# Mutating an antibody Fv against a Kocuria ArsR family regulator

A surface that mixes charged side chains with small nonpolar patches poses a chemical problem: a binder has to cover the patches while compensating the polar groups it takes out of water. The target here, an ArsR family transcriptional regulator from Kocuria, presents such a surface to an antibody Fv. All structures and outcomes below are model predictions, untested by experiment.

Target sequence: MTSVGSTHAAALTRFGNALSEGVRTRILLSLREAPARPTDLAESLGVSKQVVSNQLACLRGCGLVEATREGRNTWYRLADPRLGGALGELLDLVVAVDPVCCSPEGCNCA

Starting Fv: VH: QVQLQQPGAELVQPGTSVRLSCKASGYTFTKYFIHWVKQRPGQGLEWIGEIFPMGGLINYNEKFKTKATLTVDKSSSTAYMQLSSLTSEDSAVYYCTRFVYKDYSLEYWGQGTLVTVSA VL: DIQMTQSPASLSASVGETVTITCRASGNIMHGTAWYQQKQGKSPQLLVYNTRKLADGVPSRFSGSESGTQYSLKINSLQPEDFGSYYCQHYIILKLTFGSGTKLELK

A model of the two together, with the target as the first chain:
């Protein structure tokens, strides 16, 4: 593996790790469609606001989402507008992947 | 079927205010931004601002920050734009249009309201 | 602020000709462009979004493309209903910007 390939692989691995948590992934997909407040995400995803807030903190720390305050509301959106398009392309590809293989618990491709 | 219904015309006096309406139907009003666009006679399109009905998130073109005020009434699925301190520079057609956030584009347009400011 | 320089400002053409309208961004565009058609006395209509995707019901004689910071709308084999004004558009950092427009007139 060349040094150039290892740099890109590390970046993609970090991004893949960000996507490996189900609530975090559902947050990103929701933010693809519109900006959202933590309370809106908690309601739509059927999880506690604390779970959403924890995952938003992770996503913000990774640079994948950003927050702006508007009055008493905190609005989240994807940090880069191109991320929404990229997630869409990935979604089109991974729908065809066998769900038994490469689960979040690990790869078990028999 | 998505529709954005606007009144055809408003004749107003200089120095007054006018509130333009945009009644949405055929979709879930709270899921989409509404944008407002100005077009003076024989001129191009000029973006005024956007409003997200769910939480009232609003962004304005800086040029229009003191001229326009965007609001919504979720119960009637209607967006409003108030134009204040009207001058002849405000005579134009004003469109409301529905924004598709993920596509960054204005998919459906109202028919526009012609505002004429004259004494 | 990023400006969109649209050219030409006006264009005369005959039915059956192929024309190209361009829009150049003055800086980095994070997302592609959209194109709108406005016929005289009518509302604008979306033609193209995400640089090259056709809106529903738009004939395949319309196509969008990009090269660097330049975005193009091409109309193959003009039809009588294609005459009117055309605008490019992008959305960056809570701001939507239109190009200055191109008036396409029958020669």
């Amino acid at each position: 593996m060349t040094s150039v390939g290892s740099t890109h692989a590390a970046a993609l691995t970090r991004f893949g790790n960000a996507l490996s948590e189900g609530v975090r992934t559902r947050i990103l997909l929701s933010l693809r469609e519109a900006p959202a407040r933590p309370t809106d995400l908690a309601e739509s995803l059927g999880v506690s606001k604390q779970v959403v807030s924890n995952q938003l903190a992770c996503l913000r720390g990774c640079g994948l989402v950003e927050a702006t305050r508007e009055g008493r509301n905190t609005w989240y959106r994807l940090a880069d507008p191109r991320l929404g398009g990229a997630l869409g392309e990935l979604l089109d590809l991974v729908v065809a992947v066998d769900p038994v293989c490469c689960s979040p618990e690990g790869c078990n491709c028999a | 079927q998505v529709q954005l219904q606007q009144p055809g015309a408003e004749l107003v006096q200089p120095g007054t205010s006018v509130r333009l309406s945009c009644k949405a139907s055929g979709y879930t009003f709270t899921k989409y931004f509404i944008h407002w666009v100005k077009q003076r006679p024989g001129q191009g399109l000029e973006w005024i601002g956007e409003i997200f009905p769910m939480g009232g998130l609003i962004n304005y073109n800086e040029k229009f920050k003191t001229k326009a005020t965007l609001t919504v009434d979720k119960s009637s699925s209607t967006a409003y734009m108030q134009l204040s301190s009207l001058t002849s520079e405000d005579s134009a057609v004003y469109y409301c249009t529905r924004f598709v956030y993920k596509d960054y584009s204005l998919e459906y347009w109202g028919q526009g309201t012609l505002v004429t400011v004259s004494a | 602020d990023i400006q969109m320089t649209q050219s030409p400002a006006s264009l005369s053409a005959s039915v059956g000709e192929t024309v190209t309208i361009t829009c150049r961004a003055s800086g980095n565009i994070m997302h592609g462009t959209a194109w709108y058609q406005q016929k005289q006395g009518k509302s604008p209509q979306l033609l193209v979004y995400n640089t090259r995707k056709l809106a529903d019901g738009v004939p395949s004689r319309f196509s969008g493309s990009e090269s660097g910071t330049q975005y193009s709308l091409k109309i193959n084999s003009l039809q009588p209903e294609d005459f009117g004004s055309y605008y490019c558009q992008h959305y960056i950092i809570l701001k939507l910007t239109f190009g200055s427009g191109t008036k396409l007139e029958l020669k």

Numbering is sequential along each chain, with no antibody scheme applied. Binder residues are labelled heavy or light, and all others belong to the target.

## Heavy Y101->Q and light G32->V

Our calculations indicate that heavy Y101->Q with light G32->V favors complex formation relative to the start, and this variant becomes the running best.

In CDR-H3, heavy Y101 lies against target R32 through P35. Glutamine stays against E33 and A34 and hydrogen bonds to the backbone of L31 and R32, a task suited to its flexible amide. In CDR-L1, valine reaches target P81 and R82, where glycine has no lasting contact. Light K53 also gains a salt bridge to E89, and light Y91 meets P81. Either mutation could account for the gain.

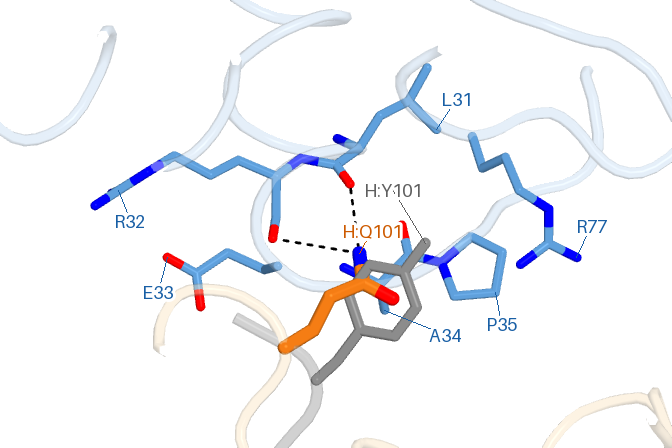
Heavy Y101->Q, with the old side chain gray, the new one orange, and target L31 through P35 and R77 blue. In every panel, a dashed line is a polar contact in that particular model; the text goes by what most predictions agree on, which may be fewer bonds.

## Heavy Q101->K and light V32->F

The variant carrying heavy Q101->K and light V32->F is predicted to underperform the running best by a wide margin.

It cannot be placed reliably on the target, so its contacts are unknown. Lysine may be repelled near target R32, and phenylalanine may be too large for valine's place against P81 and R82.

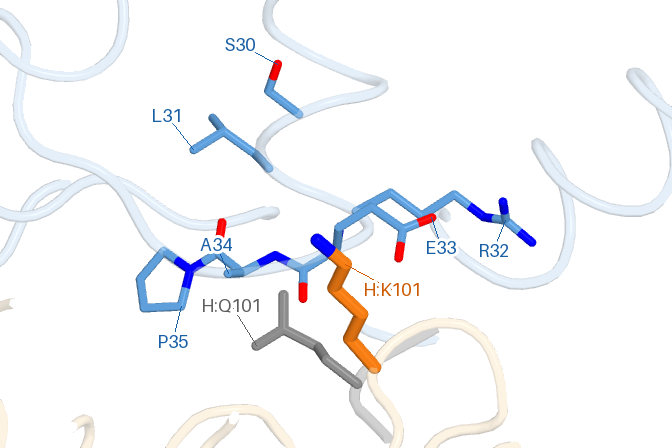
Heavy Q101->K, laid onto the earlier design's pose beside target S30 through P35.

## Heavy E107->D and light L94->Y

Swapping in heavy E107->D and light L94->Y is expected to give a stronger binder, and both mutations carry forward.

Light L94, in CDR-L3, only grazes target R77. Tyrosine rests against R77 and P81 and hydrogen bonds to the L78 backbone, while heavy Y104 gains contact with G84. Neither acid at heavy 107, in CDR-H3, steadily touches the target. The tyrosine, with its broad ring and polar tip, is therefore the likelier contributor, though it is not tested alone.

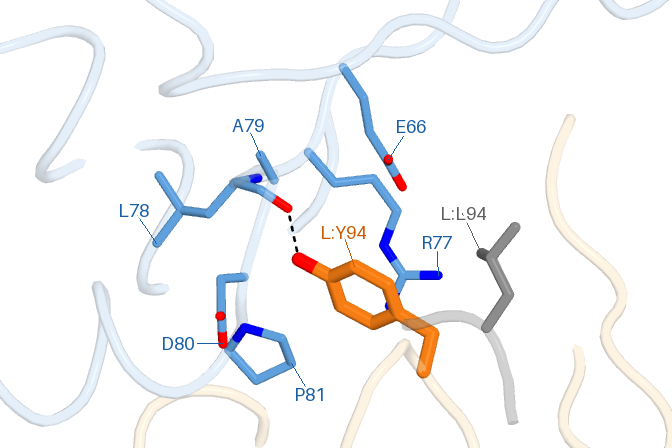
Light L94->Y beside target E66 and R77 through P81.

## Heavy K31->L and heavy L57->G

Computationally, the variant with heavy K31->L and heavy L57->G binds far less favorably than the running best.

No dependable pose emerges. Beforehand, heavy K31 in CDR-H1 only brushes target A34, whereas heavy L57 in CDR-H2 covers P35, T68, W75 and R77. Glycine removes that nonpolar cover and may loosen the loop, a plausible source of the loss.

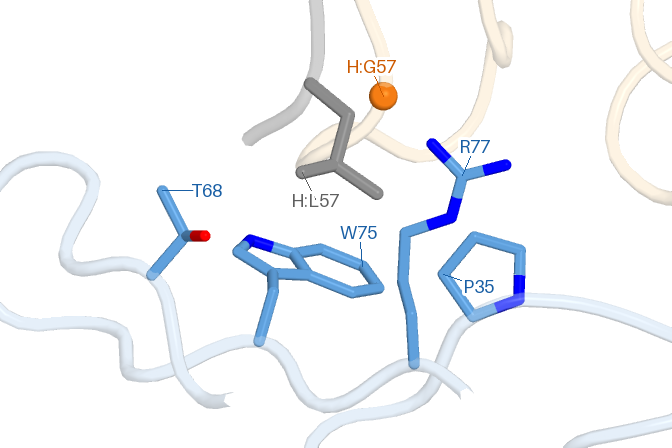
Heavy L57->G beside target P35, T68, W75 and R77.

## Heavy K102->S and light Y94->N

The calculations indicate that heavy K102->S with light Y94->N disfavors complex formation relative to the running best.

Heavy K102 in CDR-H3 lies along target R32 and E33, but serine reaches only R32. Asparagine at light 94 hydrogen bonds to R77, giving up the ring packing and the bond to L78. Light M30 gains contact with R82, while heavy Q101 loses its bond to R32 and heavy Y104 leaves G84. The shorter side chains appear to surrender more than they recover.

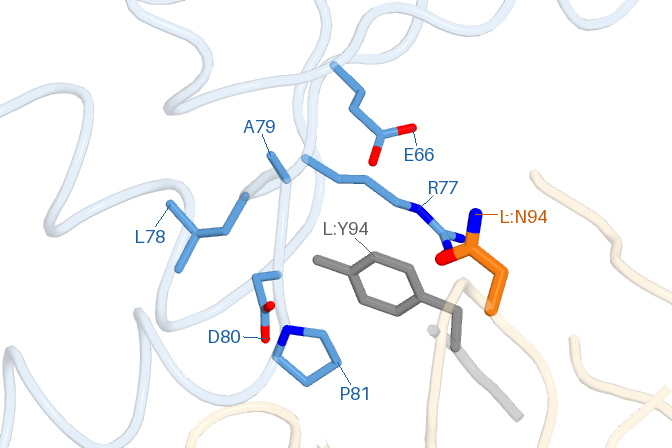
Light Y94->N with target E66 and R77 through P81.

## Heavy Y104->R and light V32->G

With heavy Y104->R and light V32->G, the Fv falls short of the running best in modelled binding.

Heavy Y104 in CDR-H3 hydrogen bonds to the target P81 backbone and touches P81 and G84. Arginine only skims P81, R82 and G85, bringing its positive charge near that of R82. Glycine at light 32 gives up valine's hold on P81 and R82, although light M30 now meets R82. Both mutations thin the packing around P81, so either may be responsible.

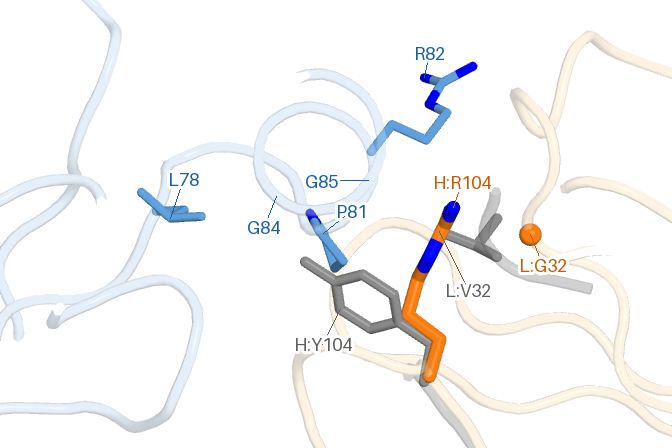
Heavy Y104->R and light V32->G beside target L78, P81, R82, G84 and G85.

## Heavy L57->I and heavy Y104->A

Introducing heavy L57->I and heavy Y104->A is predicted to leave an about equally good binder, and the running best stays unchanged.

Isoleucine keeps target P35 and R77 but not T68 or W75. Alanine makes no lasting contact, and heavy Q101 slips off A34. These losses do not explain the even result, which suggests that tyrosine at heavy 104 is dispensable, unless the isoleucine compensates.

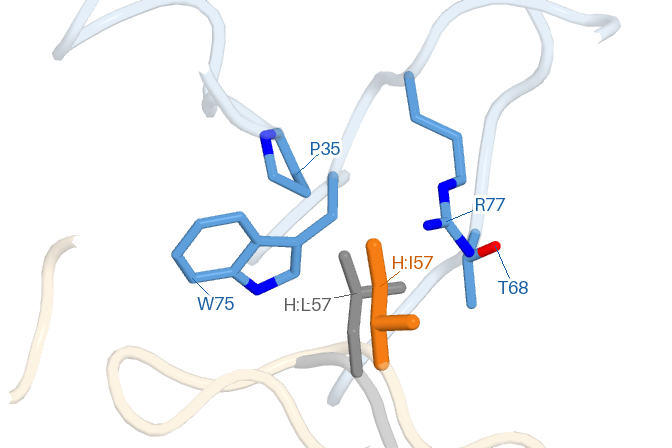
Heavy L57->I beside target P35, T68, W75 and R77.

## Heavy Q101->D and heavy Y104->V

In the model, the variant with heavy Q101->D and heavy Y104->V binds much less favorably than the running best.

Aspartate forms a salt bridge with target R77 but abandons the L31 and R32 backbone. Valine touches P81 without hydrogen bonding, and light K53 loses a salt bridge to D92. Since alanine appears tolerated at heavy 104, suspicion falls on the aspartate, which is shorter than glutamine and lacks its hydrogen bond donor.

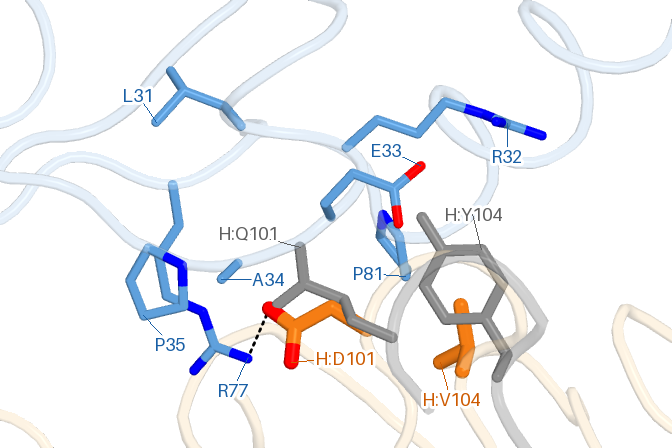
Heavy Q101->D and heavy Y104->V beside target L31 through P35, R77 and P81.

## Heavy L57->Y and heavy Y104->D

Our calculations find that heavy L57->Y with heavy Y104->D makes complex formation less favorable than for the running best.

Tyrosine keeps all of leucine's partners and adds a hydrogen bond to the target W75 backbone. Aspartate hardly reaches P81. A partly buried, unpaired charge could cost more than alanine does at heavy 104, though the larger ring at heavy 57 may carry its own cost.

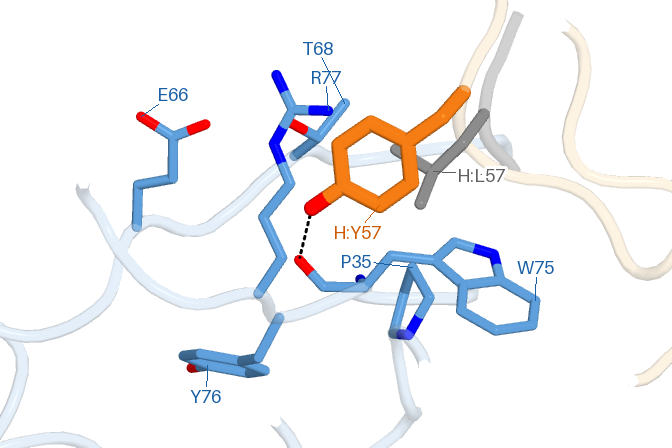
Heavy L57->Y beside target P35, E66, T68 and W75 through R77.

## Heavy F52->M and heavy G55->Q

The Fv carrying heavy F52->M and heavy G55->Q falls far behind the running best in predicted binding.

Its placement is too uncertain to read. In the running best's CDR-H2, heavy F52 sits against target A34, P35 and W75, and heavy G55 just reaches E70 and W75. Methionine lacks the flat face that suits proline and tryptophan, and glutamine may strain a turn that glycine accommodates.

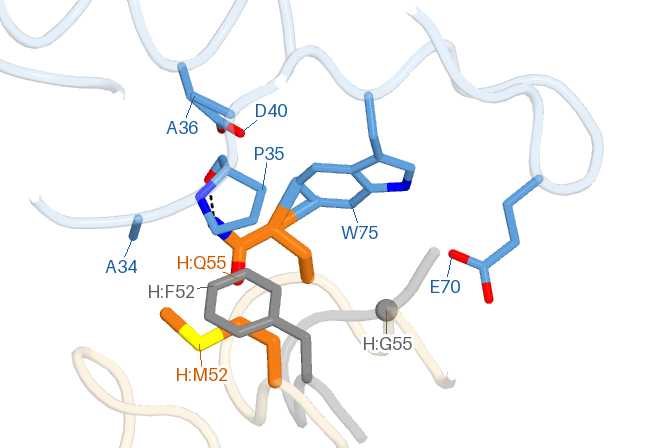
Heavy G55->Q and heavy F52->M beside target A34 through A36, D40, E70 and W75.

## Heavy F33->H and light Y94->L

Swapping in heavy F33->H and light Y94->L is expected to leave a weaker binder than the running best.

Histidine in CDR-H1 preserves phenylalanine's contact with target P35. Leucine again only grazes R77, losing P81 and the bond to L78, and heavy Y104 leaves G84. This supports a role for light Y94, although the more polar histidine may also contribute.

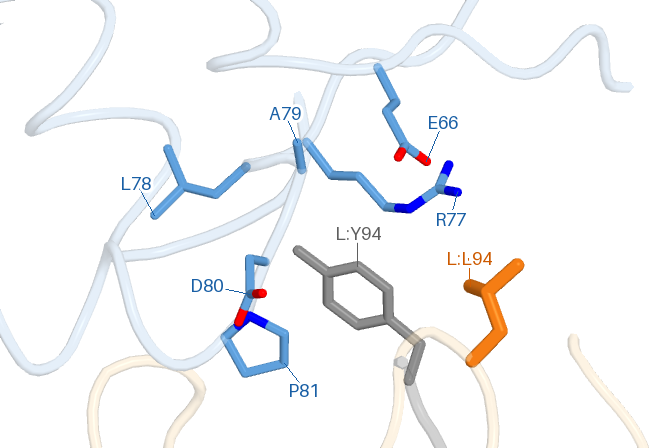
Light Y94->L beside target E66 and R77 through P81.

## Heavy G56->N and heavy N59->S

Computationally, the variant with heavy G56->N and heavy N59->S binds more favorably than the running best and replaces it.

Both positions lie in CDR-H2. The backbone hydrogen bond from heavy G56 to target E70 gives way to a glancing contact, and serine loses the faint touch of heavy N59 on R77. The contacts do not explain this gain.

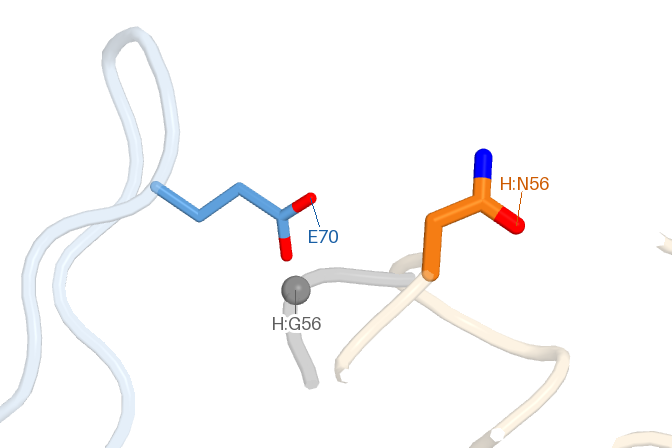
Heavy G56->N beside target E70, with the old binder laid onto the new pose.

## Heavy I58->T and light H31->T

The calculations indicate that heavy I58->T with light H31->T disfavors complex formation relative to the new running best.

Heavy 58 in CDR-H2 has no stable contact either way. Light H31 in CDR-L1 lies against target G85, A86 and E89, a helical surface that the smaller threonine misses. Heavy Y104 gains packing and a backbone hydrogen bond at G85, but heavy F33 leaves R77, heavy Q101 leaves A34, and light N28 loses its backbone bond to R82. Losing the histidine ring is a plausible cause.

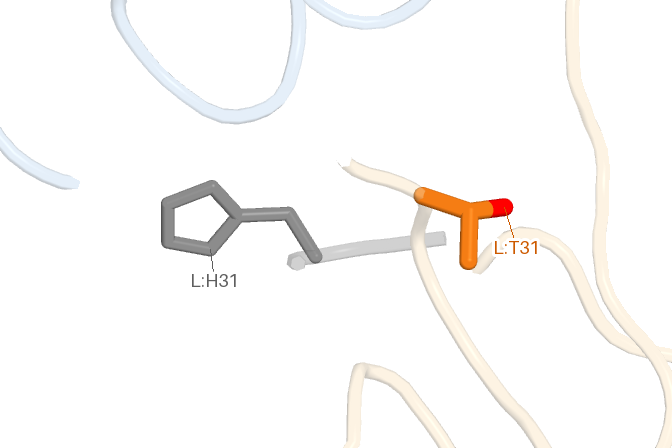
Light H31->T, with the old binder laid onto the new pose and no target residue close enough to draw.

## Heavy F33->Y and light H31->T

The variant carrying heavy F33->Y and light H31->T is predicted to underperform the running best.

Threonine again misses the helix, and light N28 again loses target R82. Tyrosine keeps P35 but not R77, which also loses its salt bridge with heavy E50 and its hydrogen bond with light Y91. The added hydroxyl may disturb this cluster, so both mutations remain suspects.

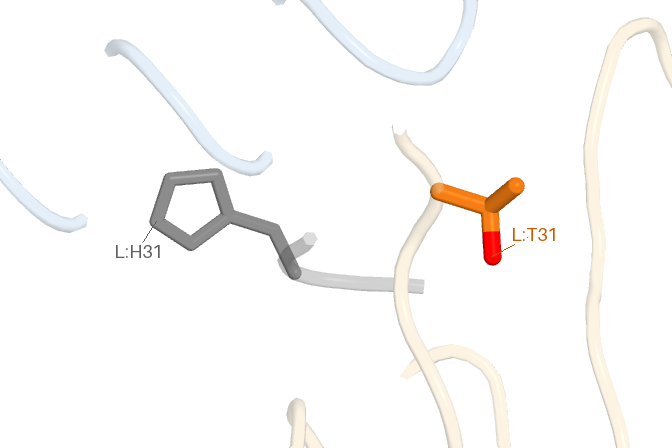
Light H31->T in this variant's pose, with the old binder overlaid and no target residue within drawing range.

## Light A55->Y and light I93->S

Introducing light A55->Y and light I93->S is expected to weaken binding relative to the running best.

Light 55 in CDR-L2 has no lasting contact before or after. Serine in CDR-L3 loses isoleucine's slight touch on target P81. Heavy F33 and light Y91 also lose contacts with R77, and light H31 leaves A86, suggesting an indirect effect through loop positioning.

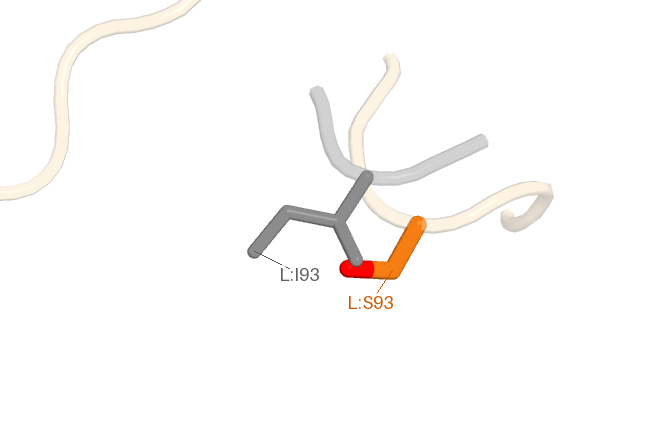
Light I93->S, with no target residue near enough to draw.

## Heavy I58->T and light K95->R

In the model, the variant with heavy I58->T and light K95->R binds comparably to the running best, which is retained.

Neither heavy 58 nor light 95, in CDR-L3, engages the target steadily with either side chain. The apparent tolerance of heavy I58->T points to light H31->T as the costlier member of their earlier pairing.

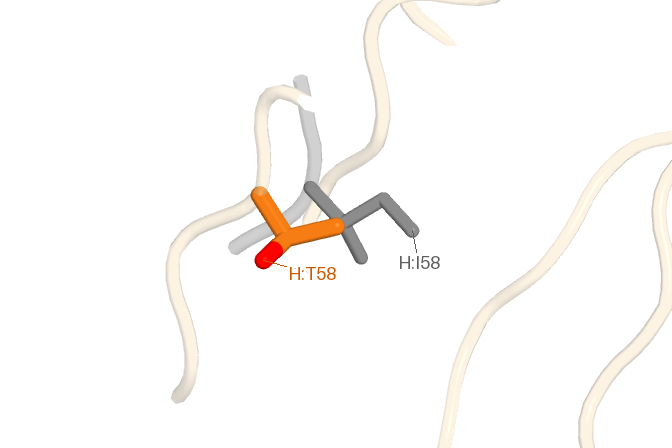
Heavy I58->T, with no target residue near enough to draw.

## The resulting design and the target's preferences

The overall best carries heavy G56->N, N59->S, Y101->Q and E107->D, with light G32->V and L94->Y. It is predicted to bind far better than the start, with moderate confidence in the modelled interface.

Final Fv: VH: QVQLQQPGAELVQPGTSVRLSCKASGYTFTKYFIHWVKQRPGQGLEWIGEIFPMGNLISYNEKFKTKATLTVDKSSSTAYMQLSSLTSEDSAVYYCTRFVQKDYSLDYWGQGTLVTVSA VL: DIQMTQSPASLSASVGETVTITCRASGNIMHVTAWYQQKQGKSPQLLVYNTRKLADGVPSRFSGSESGTQYSLKINSLQPEDFGSYYCQHYIIYKLTFGSGTKLELK

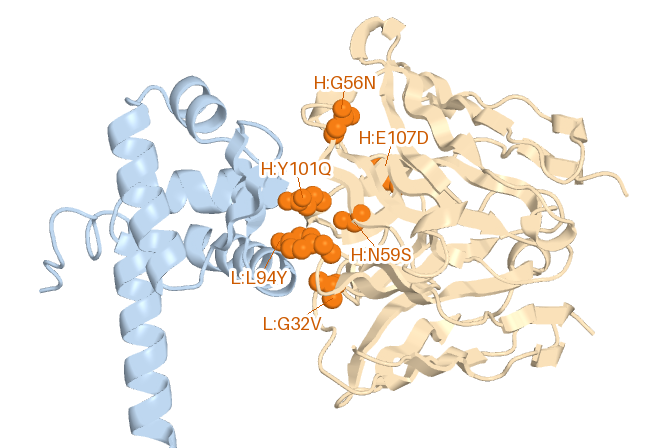
The whole final complex, with the target pale blue, the binder pale orange, and side chains that differ from the start as orange spheres.

The predictions favor neutral side chains long enough to hydrogen bond to the target backbone: glutamine at heavy 101 for L31 and R32, and tyrosine at light 94 for L78. Around target P35 and W75 they favor nonpolar cover from heavy F33, heavy F52 and leucine or perhaps isoleucine at heavy 57. Light V32 suits P81 and R82, light H31 suits the helix from G85 to E89, and heavy E50 and light Y91 give R77 polar partners. Heavy N56 and heavy S59 are favored together for unclear reasons.

Because mutations come in pairs, preferences at single positions remain inferences. The predictions argue against charge at heavy 101 or heavy 104, glycine at heavy 57, glycine or a large ring at light 32, and smaller side chains at light 31 or light 94. They also caution against accepting a new salt bridge or hydrogen bond at the price of existing packing and backbone bonds.